Student: What is the starting design, and how does it sit on its target?

Tutor: It is an antibody Fv against a rubredoxin-like domain-containing protein from the bacterial candidate phyla. Every structure and outcome here is computed, and none is confirmed by experiment.

Student: The target reads: MIKYECKGCGTLIYLEEEGEPSCPVCRMTMTELGECKKPAKIKKFICPECEHVFYMETGDYPYKCPFCDYTFPPTPKLQQEEKL

The starting Fv, numbered sequentially along each chain, reads: VH: EVKLHQSGAELVNPGASVKISCKAPGYNYTGDEIEWVKQRPGHGLEWIGEIDLDDGDTNYNEKFKDKATFTADTSSNTAYMQLSSLTSDDSAVYYCAKFRFHYWGQGTTVTVSS VL: DIELTQSPSSMYASLGERVTITCKASQDVKYRLNWFQQKPGKSPKTLIYHAKRLADGVPSRFSGSGSGQDYSLIISSLEFEDMGIYYCLQSGSYPLTFGGGTKLELK

Tutor: Heavy CDR-H1 hydrogen-bonds to the backbone of target Lys44, while heavy Glu33 and Asp52 form salt bridges with target Lys43. CDR-H3 covers target Tyr61 and the proline-rich stretch from Pro73 to Pro76. The light chain meets target Thr11, Val25 and Thr58 through Tyr63.

Student: Is the predicted effect of light K30N/R32T on affinity positive, negative or null?

Tutor: Strongly negative. In CDR-L1, Lys30 only grazes target Cys9, but Arg32 hydrogen-bonds to target Thr11 and pairs with Asp60. The variant cannot be placed reliably. Losing the arginine is a plausible cause, though the swaps come together.

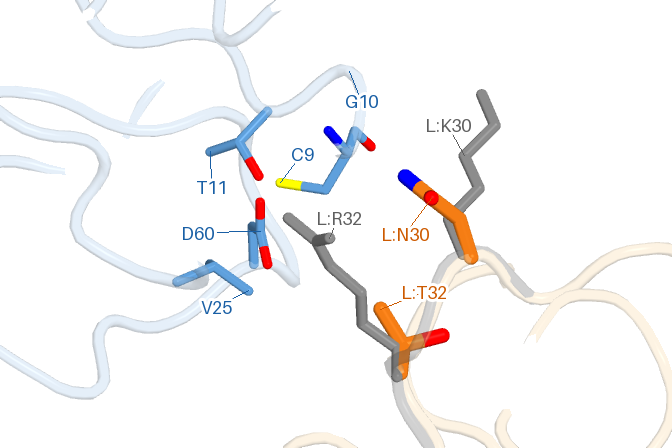
Light K30N/R32T overlaid on the parent pose near target Cys9, Thr11 and Asp60, with old side chains gray, new ones orange and target residues blue. Throughout, dashed lines are the polar contacts of just the one model drawn; a bond that most other predictions lack is treated as absent in the text.

Student: Does heavy R100N with light R32W sacrifice predicted binding strength?

Tutor: Yes, a great deal, and no dependable pose emerges. Heavy Arg100, in CDR-H3, lies against target Tyr61 and hydrogen-bonds to the Gly59 backbone. Both arginines around target Asp60 go at once, so neither swap can be singled out.

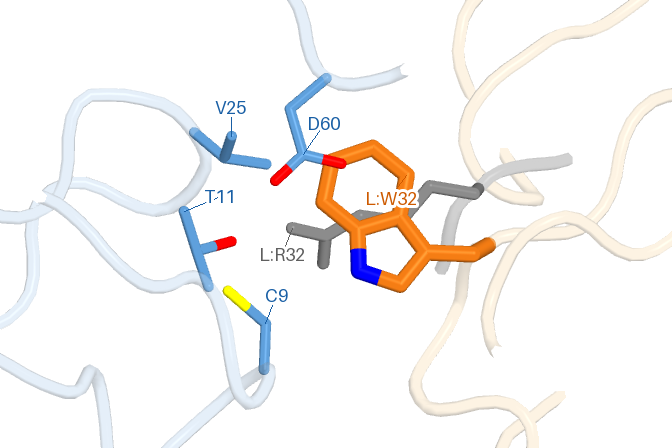
Light R32W with target Thr11, Val25 and Asp60.

Student: What does heavy G31N do to predicted affinity?

Tutor: It leaves it about the same. The CDR-H1 glycine makes a backbone hydrogen bond with target Lys44, whereas asparagine rests against Lys43. Heavy Thr30 also loses its bond to Lys44, and heavy Glu33 its salt bridge, with no evident net cost.

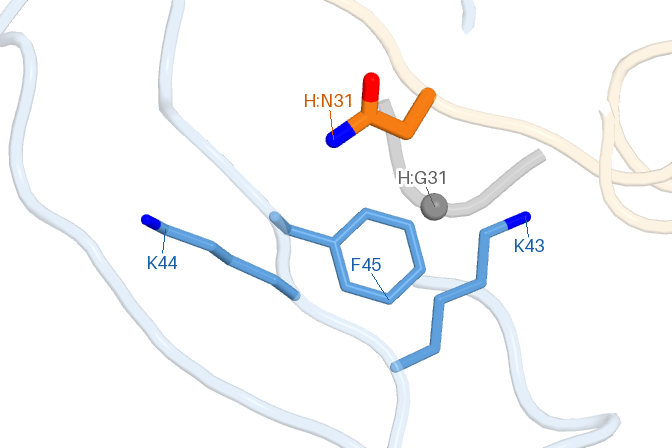
Heavy G31N with target Lys43, Lys44 and Phe45.

Student: Would light R32Y give a stronger or weaker predicted binder?

Tutor: Far weaker, with no trustworthy pose. This lone swap shows that the position matters. Tyrosine can donate a hydrogen bond, but it has no positive charge to offer target Asp60, which may be the problem.

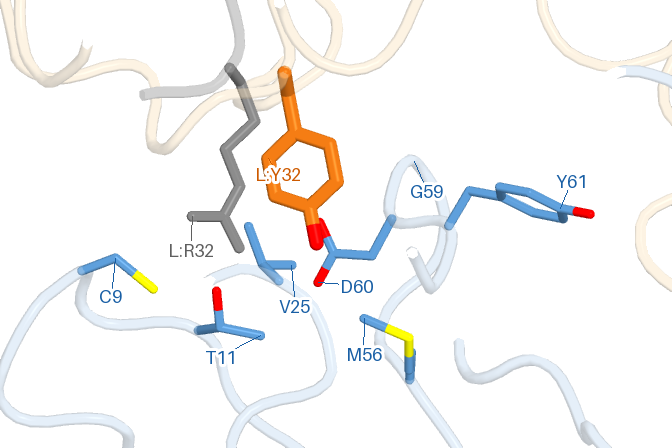
Light R32Y with target Thr11, Val25, Asp60 and Tyr61.

Student: Is heavy R100Q predicted to be positive, negative or null?

Tutor: Roughly null. Glutamine stays against target Tyr61 but gives up the bond to Gly59. The pose shifts, several other hydrogen bonds go, and heavy Val2 reaches target Leu78. The charge at heavy 100 appears dispensable.

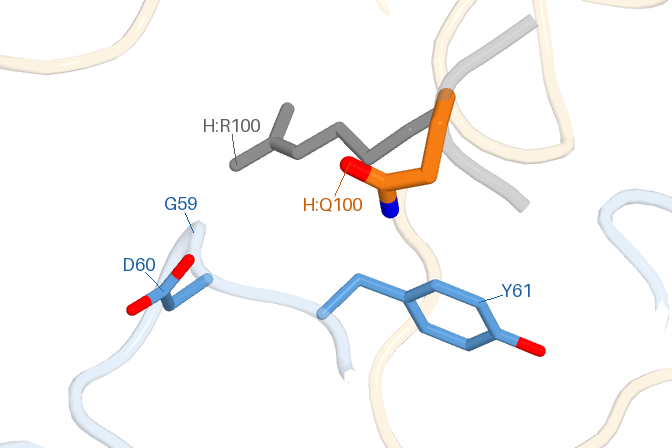
Heavy R100Q with target Gly59, Asp60 and Tyr61.

Student: Does heavy D57Y with light S91R cost binding strength in the prediction?

Tutor: Yes, heavily. Asp57 in CDR-H2 only brushes target Lys43, and Serine 91 in CDR-L3 only brushes Gly59. Larger side chains might crowd these spots, but the variant has no reliable pose to confirm it.

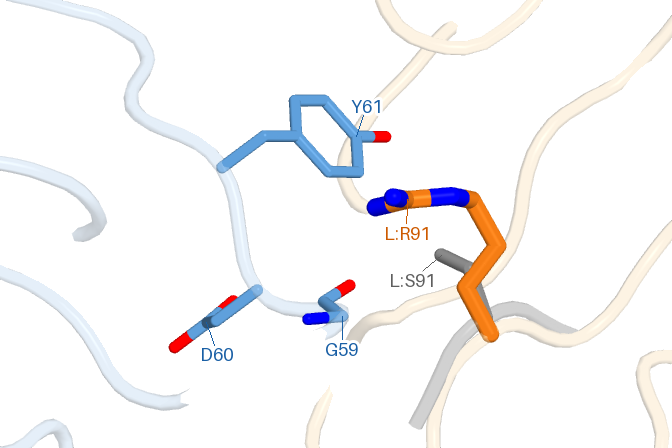
Light S91R overlaid on the parent pose near target Gly59, Asp60 and Tyr61.

Student: What does heavy R100H with light Y31L do to expected affinity?

Tutor: It raises it, and this becomes the parent sequence. Histidine keeps the contact with target Tyr61 without bonding to Gly59. In CDR-L1, leucine only skims target Cys9, where tyrosine sat against it. Heavy Tyr103 also loses its bond to target Pro74, so the contacts don't explain the gain.

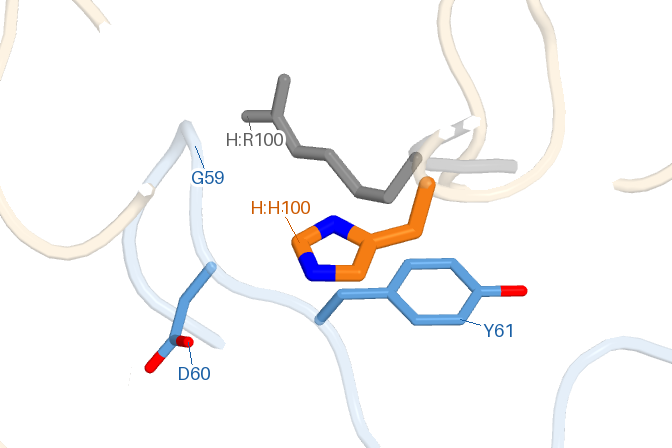
Heavy R100H with target Gly59, Asp60 and Tyr61.

Student: Is light L31I modelled as stronger or weaker?

Tutor: Neither. Isoleucine trades the faint contact with target Cys9 for a hydrophobic one with Val25, while light Arg53 loses its hydrogen bond to the Val25 backbone. The two may offset each other.

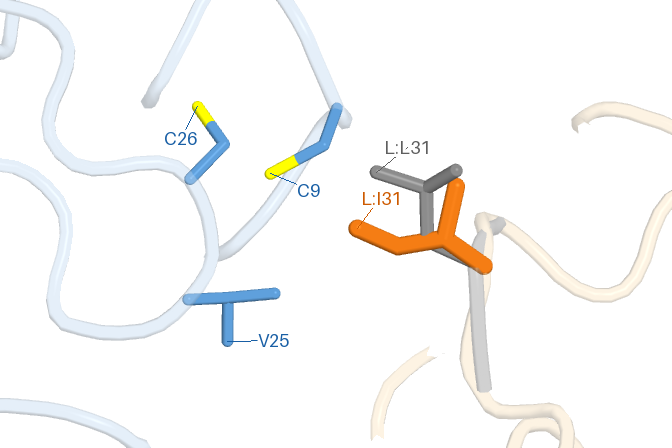
Light L31I with target Cys9, Val25 and Cys26.

Student: Is the computed effect of heavy F99Y with light L31I positive, negative or null?

Tutor: About null. Isoleucine again meets target Val25, and tyrosine in CDR-H3 covers target Pro73 and Pro74 just as phenylalanine does. Aromatic faces suit proline rings, and the added hydroxyl finds no partner.

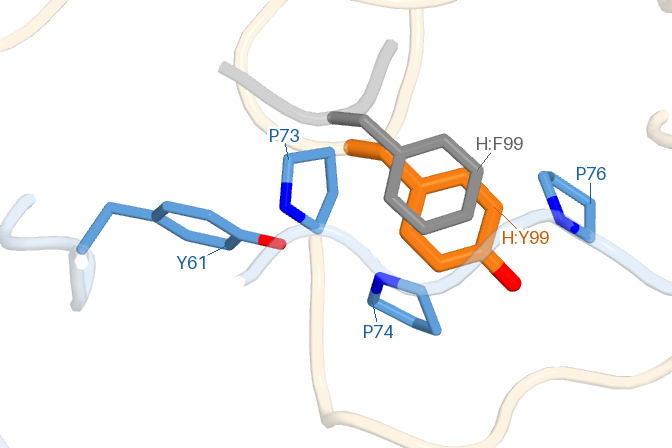
Heavy F99Y with target Tyr61, Pro73, Pro74 and Pro76.

Student: Does heavy H100R sacrifice predicted strength?

Tutor: Yes, even though arginine restores the bond to the target Gly59 backbone and heavy Tyr103 regains its bond to Pro74. With light Leu31 present, histidine is therefore preferred. Its compact ring may fit target Tyr61 better, but the hydrogen bonds alone would suggest the opposite result.

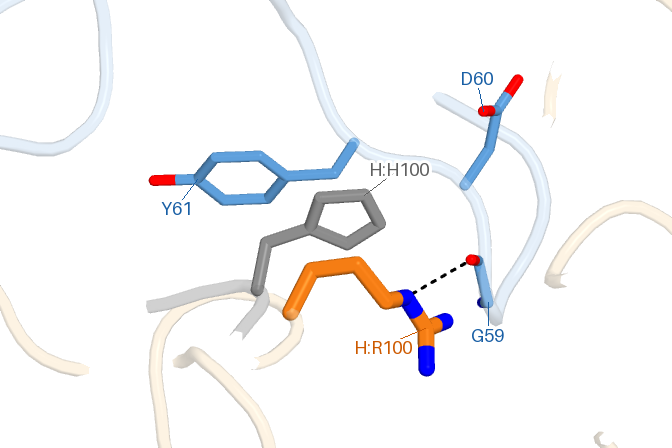
Heavy H100R with target Gly59, Asp60 and Tyr61.

Student: What does heavy T30G do to modelled affinity?

Tutor: It raises it, and the swap joins the parent sequence. Threonine only grazes target Lys44 through Ile46, and glycine just Lys44. The gains are next door: heavy Tyr29 leaves target Pro74 to lie against Ile46 and form a backbone hydrogen bond with it, while heavy Tyr27 takes over Pro74. Heavy Glu33 loses its salt bridge. Glycine's flexibility probably lets CDR-H1 settle along the target strand.

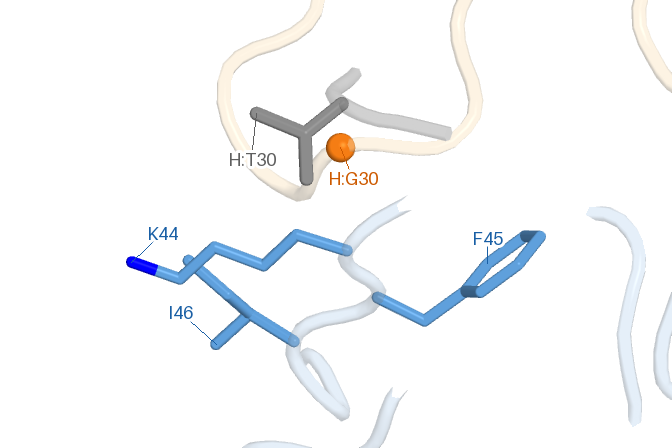
Heavy T30G with target Lys44, Phe45 and Ile46.

Student: Would heavy D54E with light R32K be predicted stronger or weaker?

Tutor: Comparable. Heavy 54, in CDR-H2, has no lasting target contact either way. Lysine loses target Thr11 and Val25, but stays beside Asp60 and forms a salt bridge with Glu57. The pose shifts, and heavy Glu33 replaces heavy Asp52, Asp55 and Asp57 as the partner of target Lys43. Keeping a positive charge at light 32 may be what makes this tolerable.

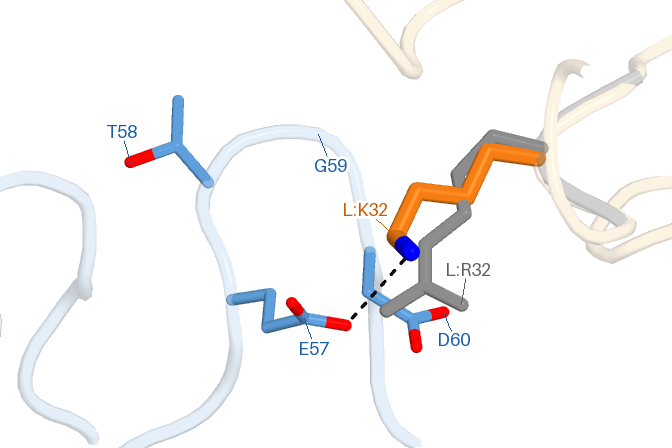
Light R32K with target Glu57 and Asp60, the old binder overlaid on the new pose.

Student: Is heavy G31V/F99N positive, negative or null for predicted affinity?

Tutor: Strongly negative. Valine loses glycine's backbone bond with target Lys44. Asparagine gives up phenylalanine's contacts with target Pro73, Pro74 and Gln79, and merely brushes Pro76. The pose moves, and heavy Tyr29 loses its bond to target Ile46. Either a branched residue by the strand or the missing ring could be responsible.

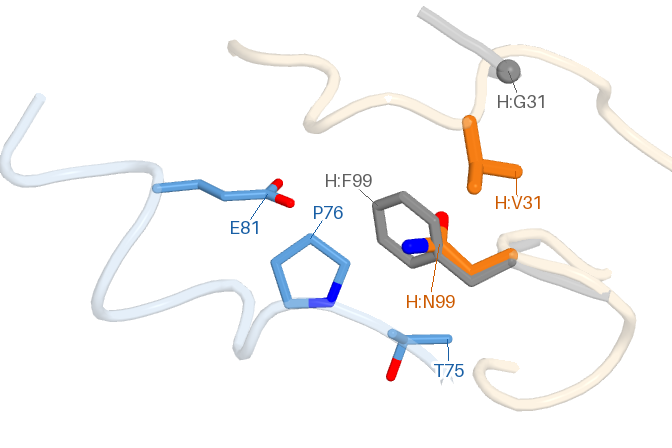
Heavy G31V/F99N with target Thr75, Pro76 and Glu81, the old binder overlaid on the new pose.

Student: Does heavy N59D with light R32T give up expected binding strength?

Tutor: Yes, a lot. Heavy 59, in CDR-H2, loses a faint contact with target Thr58. Threonine touches target Gly59 but abandons Thr11, Val25 and Asp60. The pose shifts and the heavy aspartates release target Lys43 to heavy Glu33. The swaps are paired, but the result fits the other uncharged replacements at light 32.

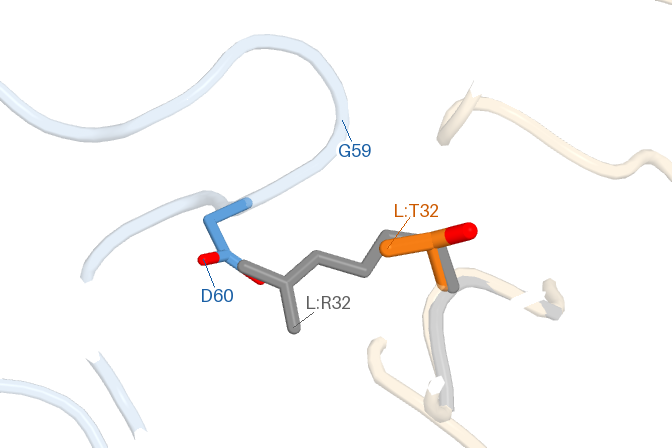
Light R32T with target Gly59 and Asp60, the old binder overlaid on the new pose.

Student: What does heavy Y29W with light R53L do to computed affinity?

Tutor: It reduces it. Tryptophan keeps the contacts with target Ile46 and Pro48 but loses tyrosine's hydrogen bond to Glu82. In CDR-L2, leucine still meets target Tyr63 but cannot bond to the Val25 backbone as arginine does. Light Arg32 also slips off Val25, and light His50 off Tyr63. Either lost hydrogen bond could contribute.

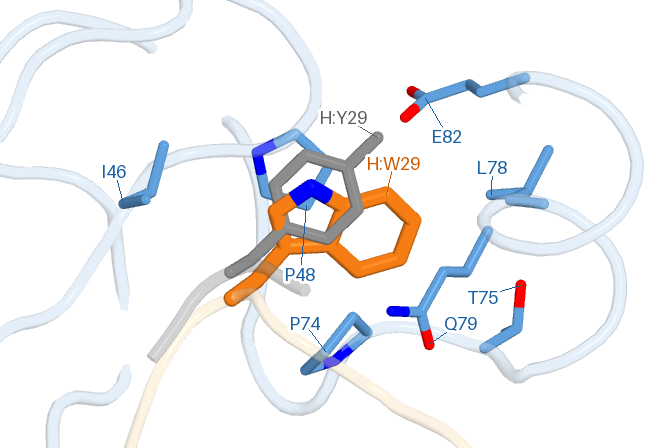
Heavy Y29W with target Ile46, Pro48 and Glu82.

Student: Would heavy G31N with light R53Y make a stronger or weaker binder in the prediction?

Tutor: Stronger, and both swaps enter the parent sequence. Asparagine now keeps the backbone bond with target Lys44 and adds contacts with Lys43 and Phe45. Tyrosine preserves both of arginine's roles, bonding to the target Val25 backbone and lying against Tyr63, though light His50 loses Pro62 and Tyr63. Heavy G31N alone was neutral in an earlier parent, but that setting differs, so neither swap gets sole credit.

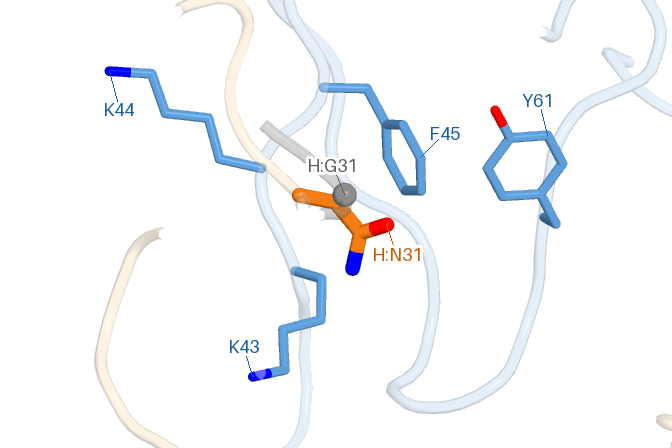
Heavy G31N with target Lys43, Lys44 and Phe45.

Student: Which design is best overall?

Tutor: The one with heavy T30G/G31N/R100H and light Y31L/R53Y. It is predicted to bind far better than the start, with a confidently modelled interface.

Its sequence is: VH: EVKLHQSGAELVNPGASVKISCKAPGYNYGNDEIEWVKQRPGHGLEWIGEIDLDDGDTNYNEKFKDKATFTADTSSNTAYMQLSSLTSDDSAVYYCAKFHFHYWGQGTTVTVSS VL: DIELTQSPSSMYASLGERVTITCKASQDVKLRLNWFQQKPGKSPKTLIYHAKYLADGVPSRFSGSGSGQDYSLIISSLEFEDMGIYYCLQSGSYPLTFGGGTKLELK

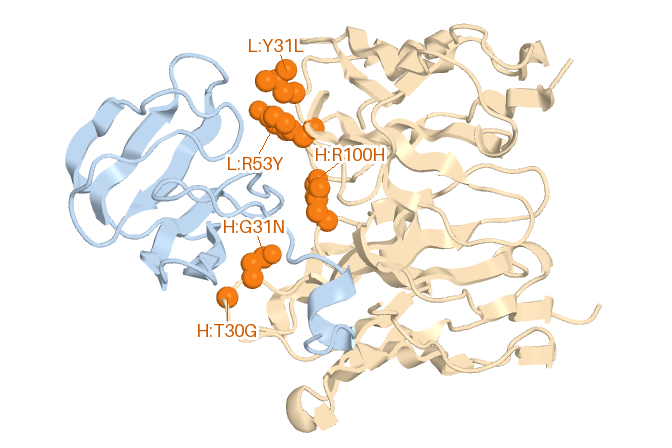
The final complex, with the target pale blue, the binder pale orange and side chains that differ from the start as orange spheres.

Student: So what does this target want from a binder?

Tutor: The predictions favor a positive side chain at light 32 beside target Asp60: arginine, or lysine with a shifted pose. Along the target strand from Lys43 to Ile46, they favor backbone pairing through heavy Tyr29 and Asn31, with glycine between them and acidic residues around Lys43.

They also favor rings against the target's prolines and tyrosines: phenylalanine or tyrosine at heavy 99, histidine over arginine at heavy 100, and the retained heavy Tyr27, heavy Tyr103 and light Tyr49. Light 53 seems best served by a residue that both covers target Tyr63 and donates a hydrogen bond to Val25, while light 31 accepts leucine or isoleucine.

Above all, they disfavor an uncharged residue at light 32. On the weaker evidence of paired swaps, they also disfavor valine at heavy 31 with loss of the ring at heavy 99, bulky residues at heavy 57 and light 91, and tryptophan at heavy 29 with leucine at light 53.